# A nanobody against a bacterial DUF1214 domain-containing protein

The target was a bacterial DUF1214 domain-containing protein: MNVVPEDNDGNTPYTLTIAEKVPVDGFTSITVYNSKGYLEKNSLDAYSINNVTAQKNQDGTVTIHFGGDPSNSNYLPITPGWNYIVRMYQPKKELLEGSWKFPDSKAVK

The starting nanobody, numbered sequentially along its chain, was: QVQLVESGGGLVQAGGSLRLSCAASGFTFSIYNMYWYRQAPGKEREWVAAIDYKGIGTEYADSVKGRFTISRDNAKNTVYLQMNSLKPEDTAVYYCYVEGYRDYWGQGTQVTVSA

All structures and effects on binding described here were computed, not measured.

## The CDR loops on the target surface

The first variant, Y32F/A50F/E99Q, was predicted to destabilize the complex greatly. In the starting binder, Y32 hydrogen-bonded to the backbone of target L39, A50 lay against target F27, and E99 formed a salt bridge with target R87. The variant could not be placed reliably on the target. The missing hydroxyl, the added bulk or the lost charge could each have been responsible.

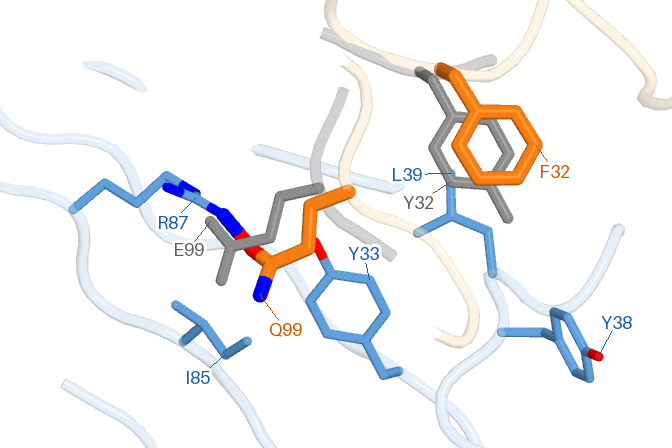
E99Q and Y32F near target Y33, L39 and R87, with old side chains in gray, new ones in orange and target residues in blue. Only one of the repeated predictions is pictured each time, with dashes for its possible hydrogen bonds; the text goes by what most predictions agree on, which may be fewer bonds.

G57Y/G100Y was strongly disfavored by the calculation. Binder G57 had only grazed target F27, N50, V52 and T53, while G100 lay just within reach of target Y33 and G37. No dependable binding geometry emerged, perhaps because the rings lacked room or because the loops needed the backbone freedom of glycine.

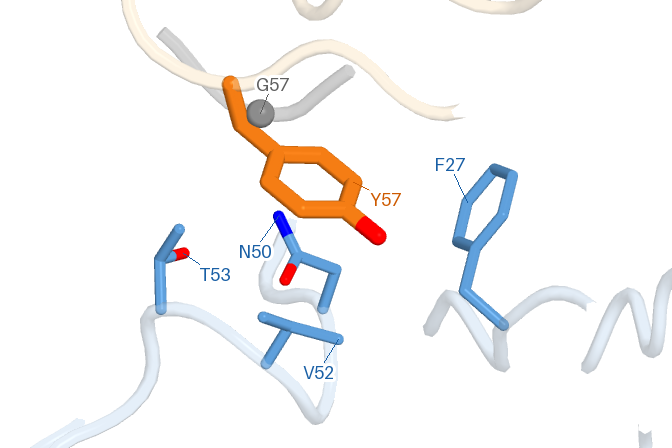
G57Y beside target F27, N50, V52 and T53.

The combination T28V/D52E/G57L was expected to reduce affinity sharply. Binder T28 and G57 had made only marginal contacts, whereas D52 hydrogen-bonded to target N50. A longer acid may have been unable to keep that bond, but the variant's placement was uncertain and no change could be singled out.

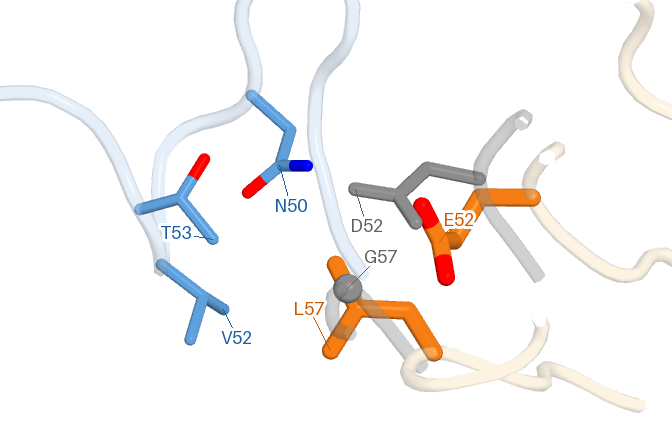
G57L and D52E with target N50, V52 and T53.

On its own, Y53S was predicted to weaken binding greatly. The binder's tyrosine had rested against target D45, Y47 and S48 and hydrogen-bonded to the backbone of D45 and Y47. Serine retained a hydroxyl but not the ring that held it out toward the target, which probably explained why no convincing complex was found.

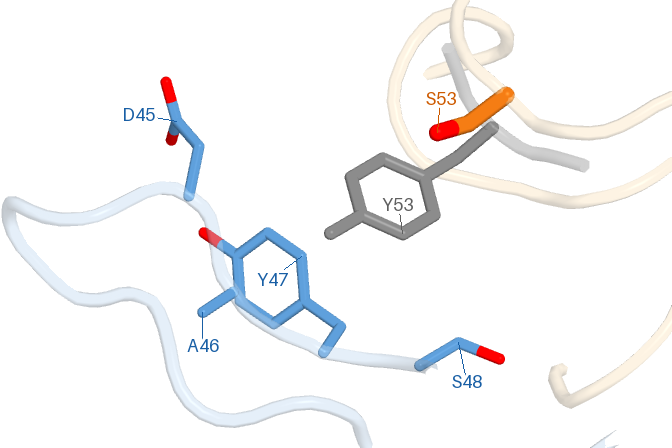
Y53S next to target D45, A46, Y47 and S48.

The I31W/Y53R variant was predicted to bind far more weakly. It removed the same tyrosine and enlarged binder I31, which had fitted against target L39 and Y47. The new contacts could not be established, so any separate cost of tryptophan remained unknown. The starting design was still the current lead.

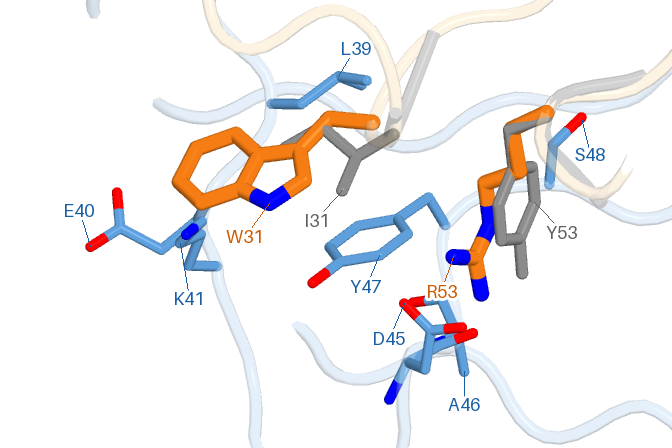
Y53R and I31W among target L39, K41, D45, Y47 and S48.

## CDR2 and the flanking loops

T58I/E59A/Y101S was predicted to stabilize the complex substantially, and it became the current lead. Binder position 58 only brushed target V52 before and after. A59 kept the glutamate's contact with target F27 but not with G26. In CDR3, Y101 had lain against target G37 and Y38, with a backbone-to-backbone hydrogen bond to G37. S101 lay against target Y33 and G37 and still bonded to the G37 backbone. Removing a carboxylate from beside a phenyl ring may have eased the cost of shedding water, although none of the changes was tested alone.

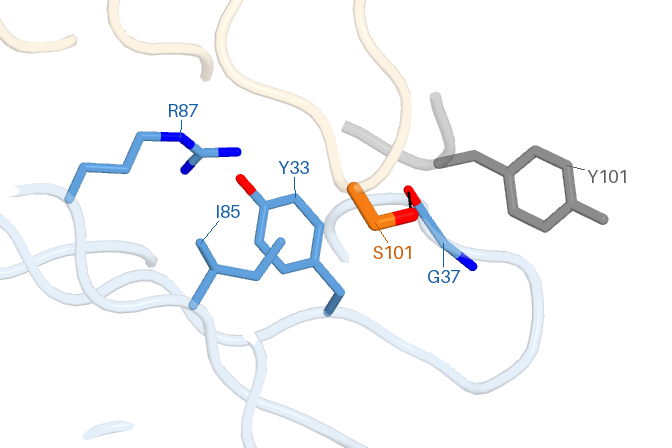
Y101S with target Y33, G37, I85 and R87.

The calculation strongly disfavored N33I. Binder N33 had hydrogen-bonded to target S48, whereas isoleucine merely skimmed target F27, S29, T31 and S48. Elsewhere, binder Y53 lost its packing against target D45, and hydrogen bonds from binder E99 to target T31 and from the G100 backbone to target R87 disappeared. A new backbone-to-backbone bond between binder S101 and target G37 did not compensate. The asparagine seemed to help seat the neighboring loops.

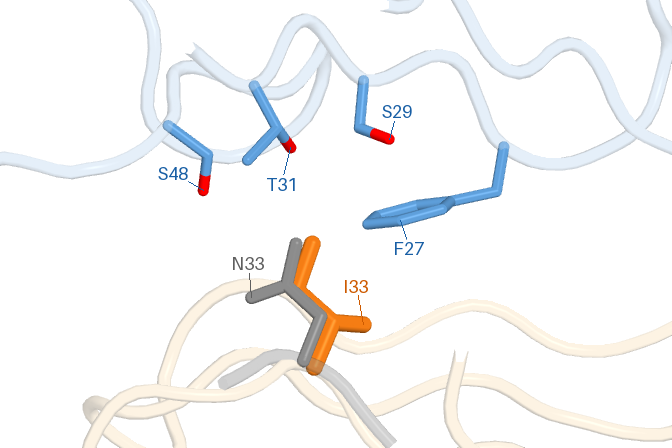
N33I facing target F27, S29, T31 and S48.

Y104T was expected to leave affinity essentially unchanged and was not kept. Neither side chain at this CDR3 position touched the target consistently. A hydrogen bond appeared between binder R102 and target Y38, with no evident benefit.

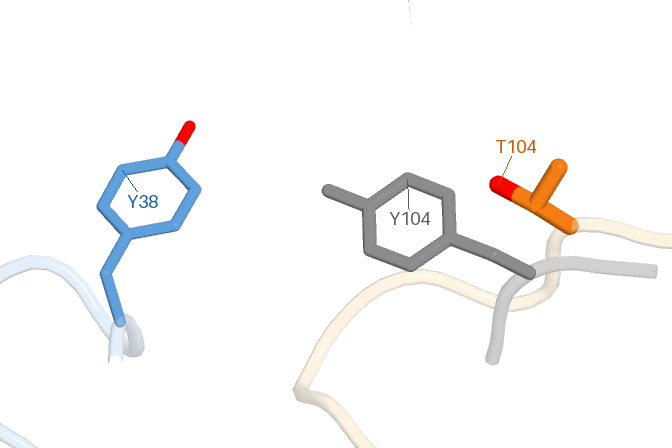
Y104T shown with target Y38.

A59F was predicted to strengthen binding and was carried into the current lead. Where alanine had reached only target F27, phenylalanine extended across F27, N50, N51 and V52. Binder Y35 gave up its own contact with target F27, but the broader coverage by an uncharged ring apparently outweighed that loss.

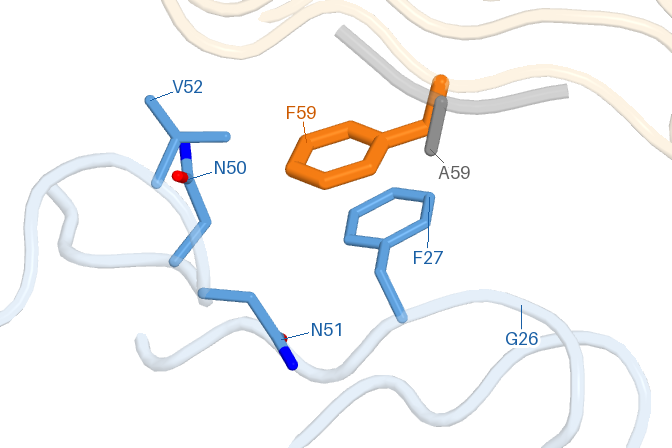
A59F against target G26, F27, N50, N51 and V52.

With I56L/G57F/G100S, the nanobody was predicted to bind much more weakly. Binder L56 lost the isoleucine's hold on target T53, while F57 settled onto target V52 and T53. S100 preserved the backbone hydrogen bond to target R87. Nearby, binder D52 lost its bond to target N50, and Y53 lost both its bond to the target Y47 backbone and its packing against S48. The changes appeared to have shifted CDR2 as a whole.

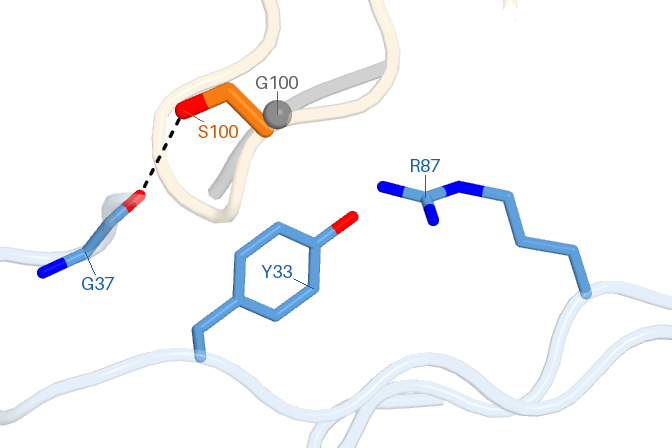
G100S near target Y33, G37 and R87.

F59Q was expected to reduce affinity greatly. Glutamine still touched target F27 and V52 but no longer covered N50 and N51. Together with the alanine comparison, this suggested that the patch suited a broad, rigid, nonpolar face better than a small or flexible polar side chain.

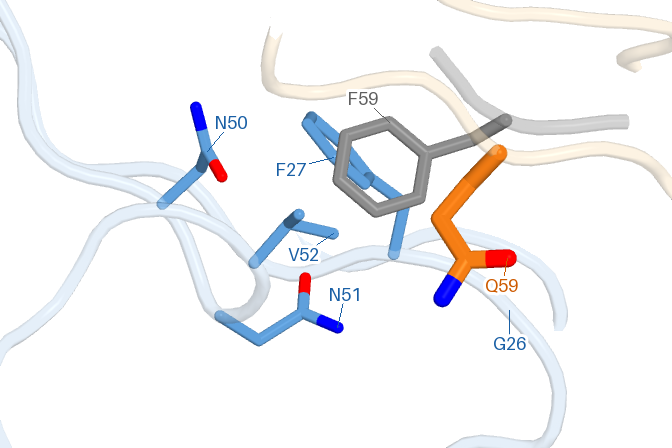
F59Q beside target F27, N50, N51 and V52.

The pair G57T/Y97F was predicted to destabilize the complex severely. Binder position 97 stayed at the fringe of target R87, and T57 gained contact with target V52. Again, binder D52 lost its bond to target N50, and Y53 its bond to the target Y47 backbone and its packing against S48. Identical losses in two variants that replaced G57 suggested that a side chain there displaced the loop, though that change was never isolated.

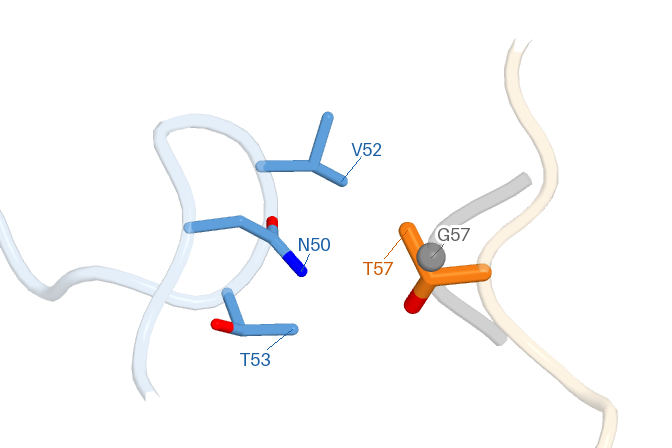
G57T alongside target N50, V52 and T53.

## Tyrosines of CDR1 and CDR2

Y53N was disfavored by the calculation. Asparagine made only glancing contact with target D45 and Y47 and did not reproduce the tyrosine's hydrogen bonds to their backbone. Binder K54 came to rest on target D45, while I56 left target T53. A short polar group seemed unable to span the distance covered by the ring.

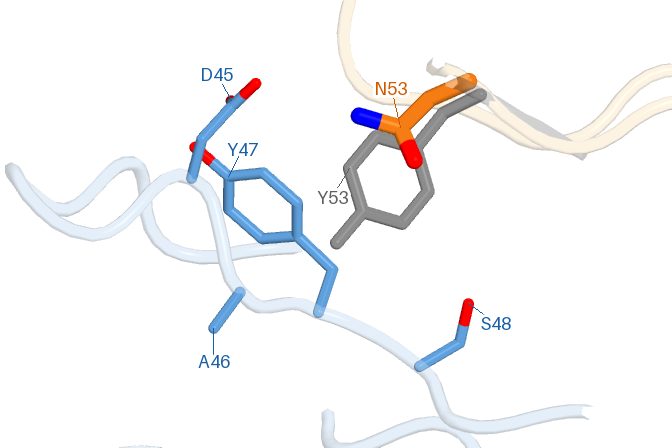
Y53N with target D45, A46, Y47 and S48.

Y32K/Y53L was predicted to weaken binding drastically. Both binder tyrosines had combined packing with hydrogen bonding to the target backbone, Y32 at L39 and Y53 at D45 and Y47. Lysine and leucine offered neither ring nor hydroxyl, and the modelling settled on no trustworthy arrangement of the complex.

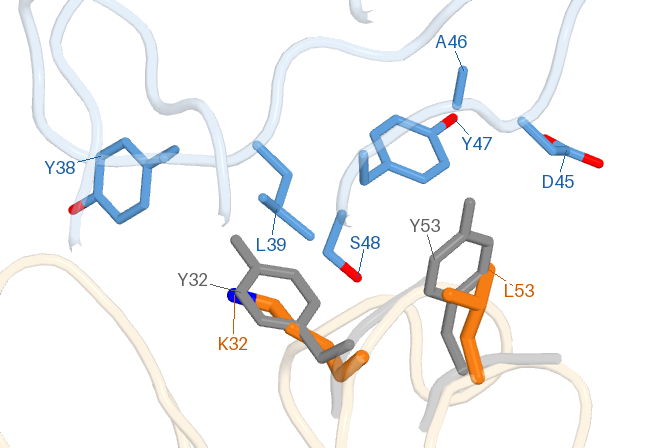
Y53L and Y32K near target Y38, L39, D45, Y47 and S48.

The larger ring of Y35W was expected to reduce affinity. Binder Y35 had leaned on target Y89. Tryptophan kept that contact, hydrogen-bonded to Y89 and reached target R87, while binder S101 gained contact with target Y38. These added contacts did not explain the result.

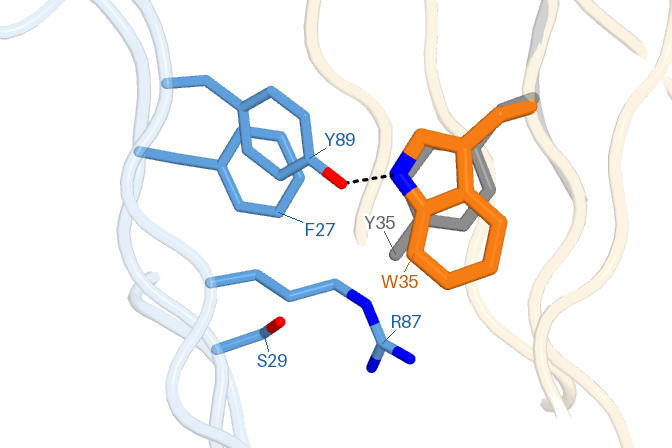
Y35W facing target F27, S29, R87 and Y89.

At the same position, Y35R was predicted to destabilize the complex. Arginine touched and hydrogen-bonded to target Y89 but brought a positive charge close to target R87, a plausible source of repulsion. In the framework, binder D62 moved away from the like-charged target D25 but also lost its backbone hydrogen bond to target Q90.

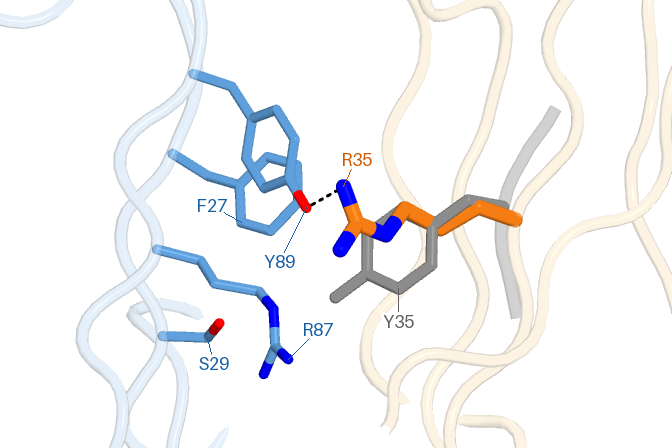
Y35R among target F27, S29, R87 and Y89.

## CDR3 and the wider aromatic surface

E99Y/S101Y was expected to enhance affinity and became the current lead. Binder E99 had formed a salt bridge with target R87 and hydrogen bonds to target T31 and Y33. Y99 exchanged these for packing against target Y33 and I85. Y101, a return to the starting residue, lay against target Y38 and bonded backbone to backbone with G37. Aromatic packing apparently more than repaid the lost polar contacts, but the credit could not be divided between the changes.

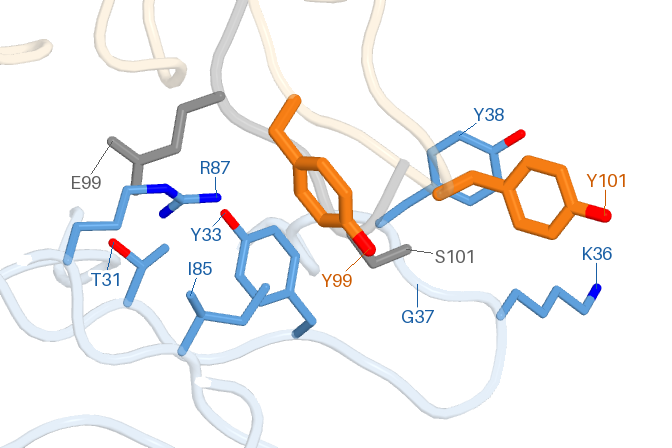
E99Y and S101Y with target T31, Y33, G37, Y38, I85 and R87.

The calculation heavily disfavored Y32V/Y35K/I56V. In the current lead, these binder positions engaged target L39, Y89 and T53, respectively. V32 had no hydroxyl for the L39 backbone, and K35 may have been repelled by target R87, as suspected for arginine. Without a reliable model of the bound variant, both explanations remained tentative.

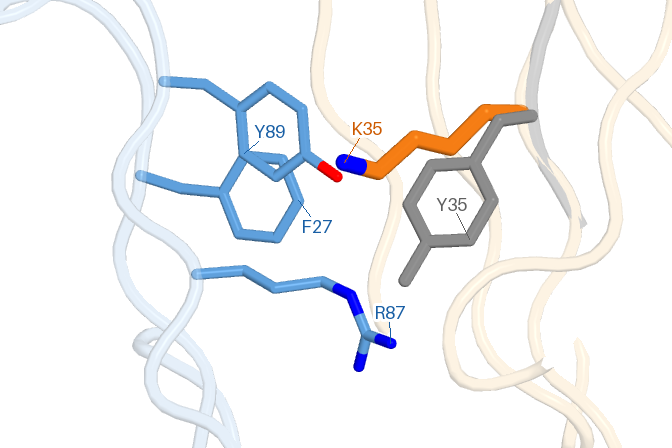
Y35K next to target F27, R87 and Y89.

A nanobody carrying Y53E was predicted to bind far more weakly. Glutamate retained contact with target Y47 but lost the backbone hydrogen bonds and the packing against D45 and S48, and binder I56 parted from target T53. An acid may also have been poorly suited to the neighborhood of target D45.

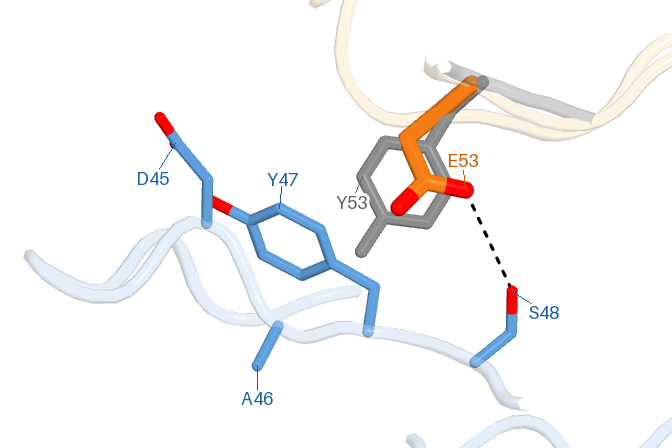
Y53E beside target D45, A46, Y47 and S48.

## The interface as a whole

The best design overall differed from the start by T58I/E59F/E99Y. It was predicted to bind far more tightly than the starting nanobody, through a confidently modelled interface.

Its sequence was: QVQLVESGGGLVQAGGSLRLSCAASGFTFSIYNMYWYRQAPGKEREWVAAIDYKGIGIFYADSVKGRFTISRDNAKNTVYLQMNSLKPEDTAVYYCYVYGYRDYWGQGTQVTVSA

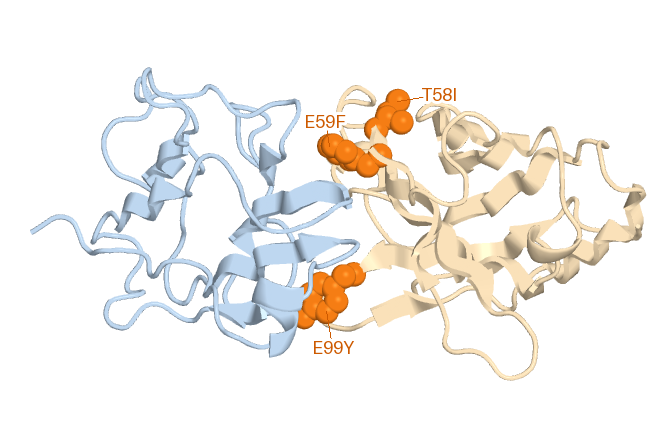
The final complex, with the target in pale blue, the binder in pale orange and side chains that differ from the start as orange spheres.

The predictions favored a binder that covered this target with aromatic rings while preserving particular hydrogen bonds. Single changes gave the clearest preferences: tyrosine at binder position 53 for the target's D45 to S48 segment, phenylalanine at 59 for the patch around target F27 and V52, asparagine at 33 for target S48, and tyrosine at 35 beside target Y89.

Evidence from combined changes, and therefore less certain, favored tyrosines at binder positions 99 and 101 against target Y33, I85 and Y38. It also supported keeping binder Y32 at target L39, D52 at target N50, and glycine at 57. Framework W47 lay against target G26, F27, Y89 and Q90 in both the starting and final designs but was never varied.

The predictions argued against replacing binder Y53, placing a flexible polar chain at 59, making position 33 nonpolar, or putting a larger ring or positive charge at 35, near target R87. They also cautioned against filling the space beside G57, where new contacts came with the loss of existing CDR2 hydrogen bonds.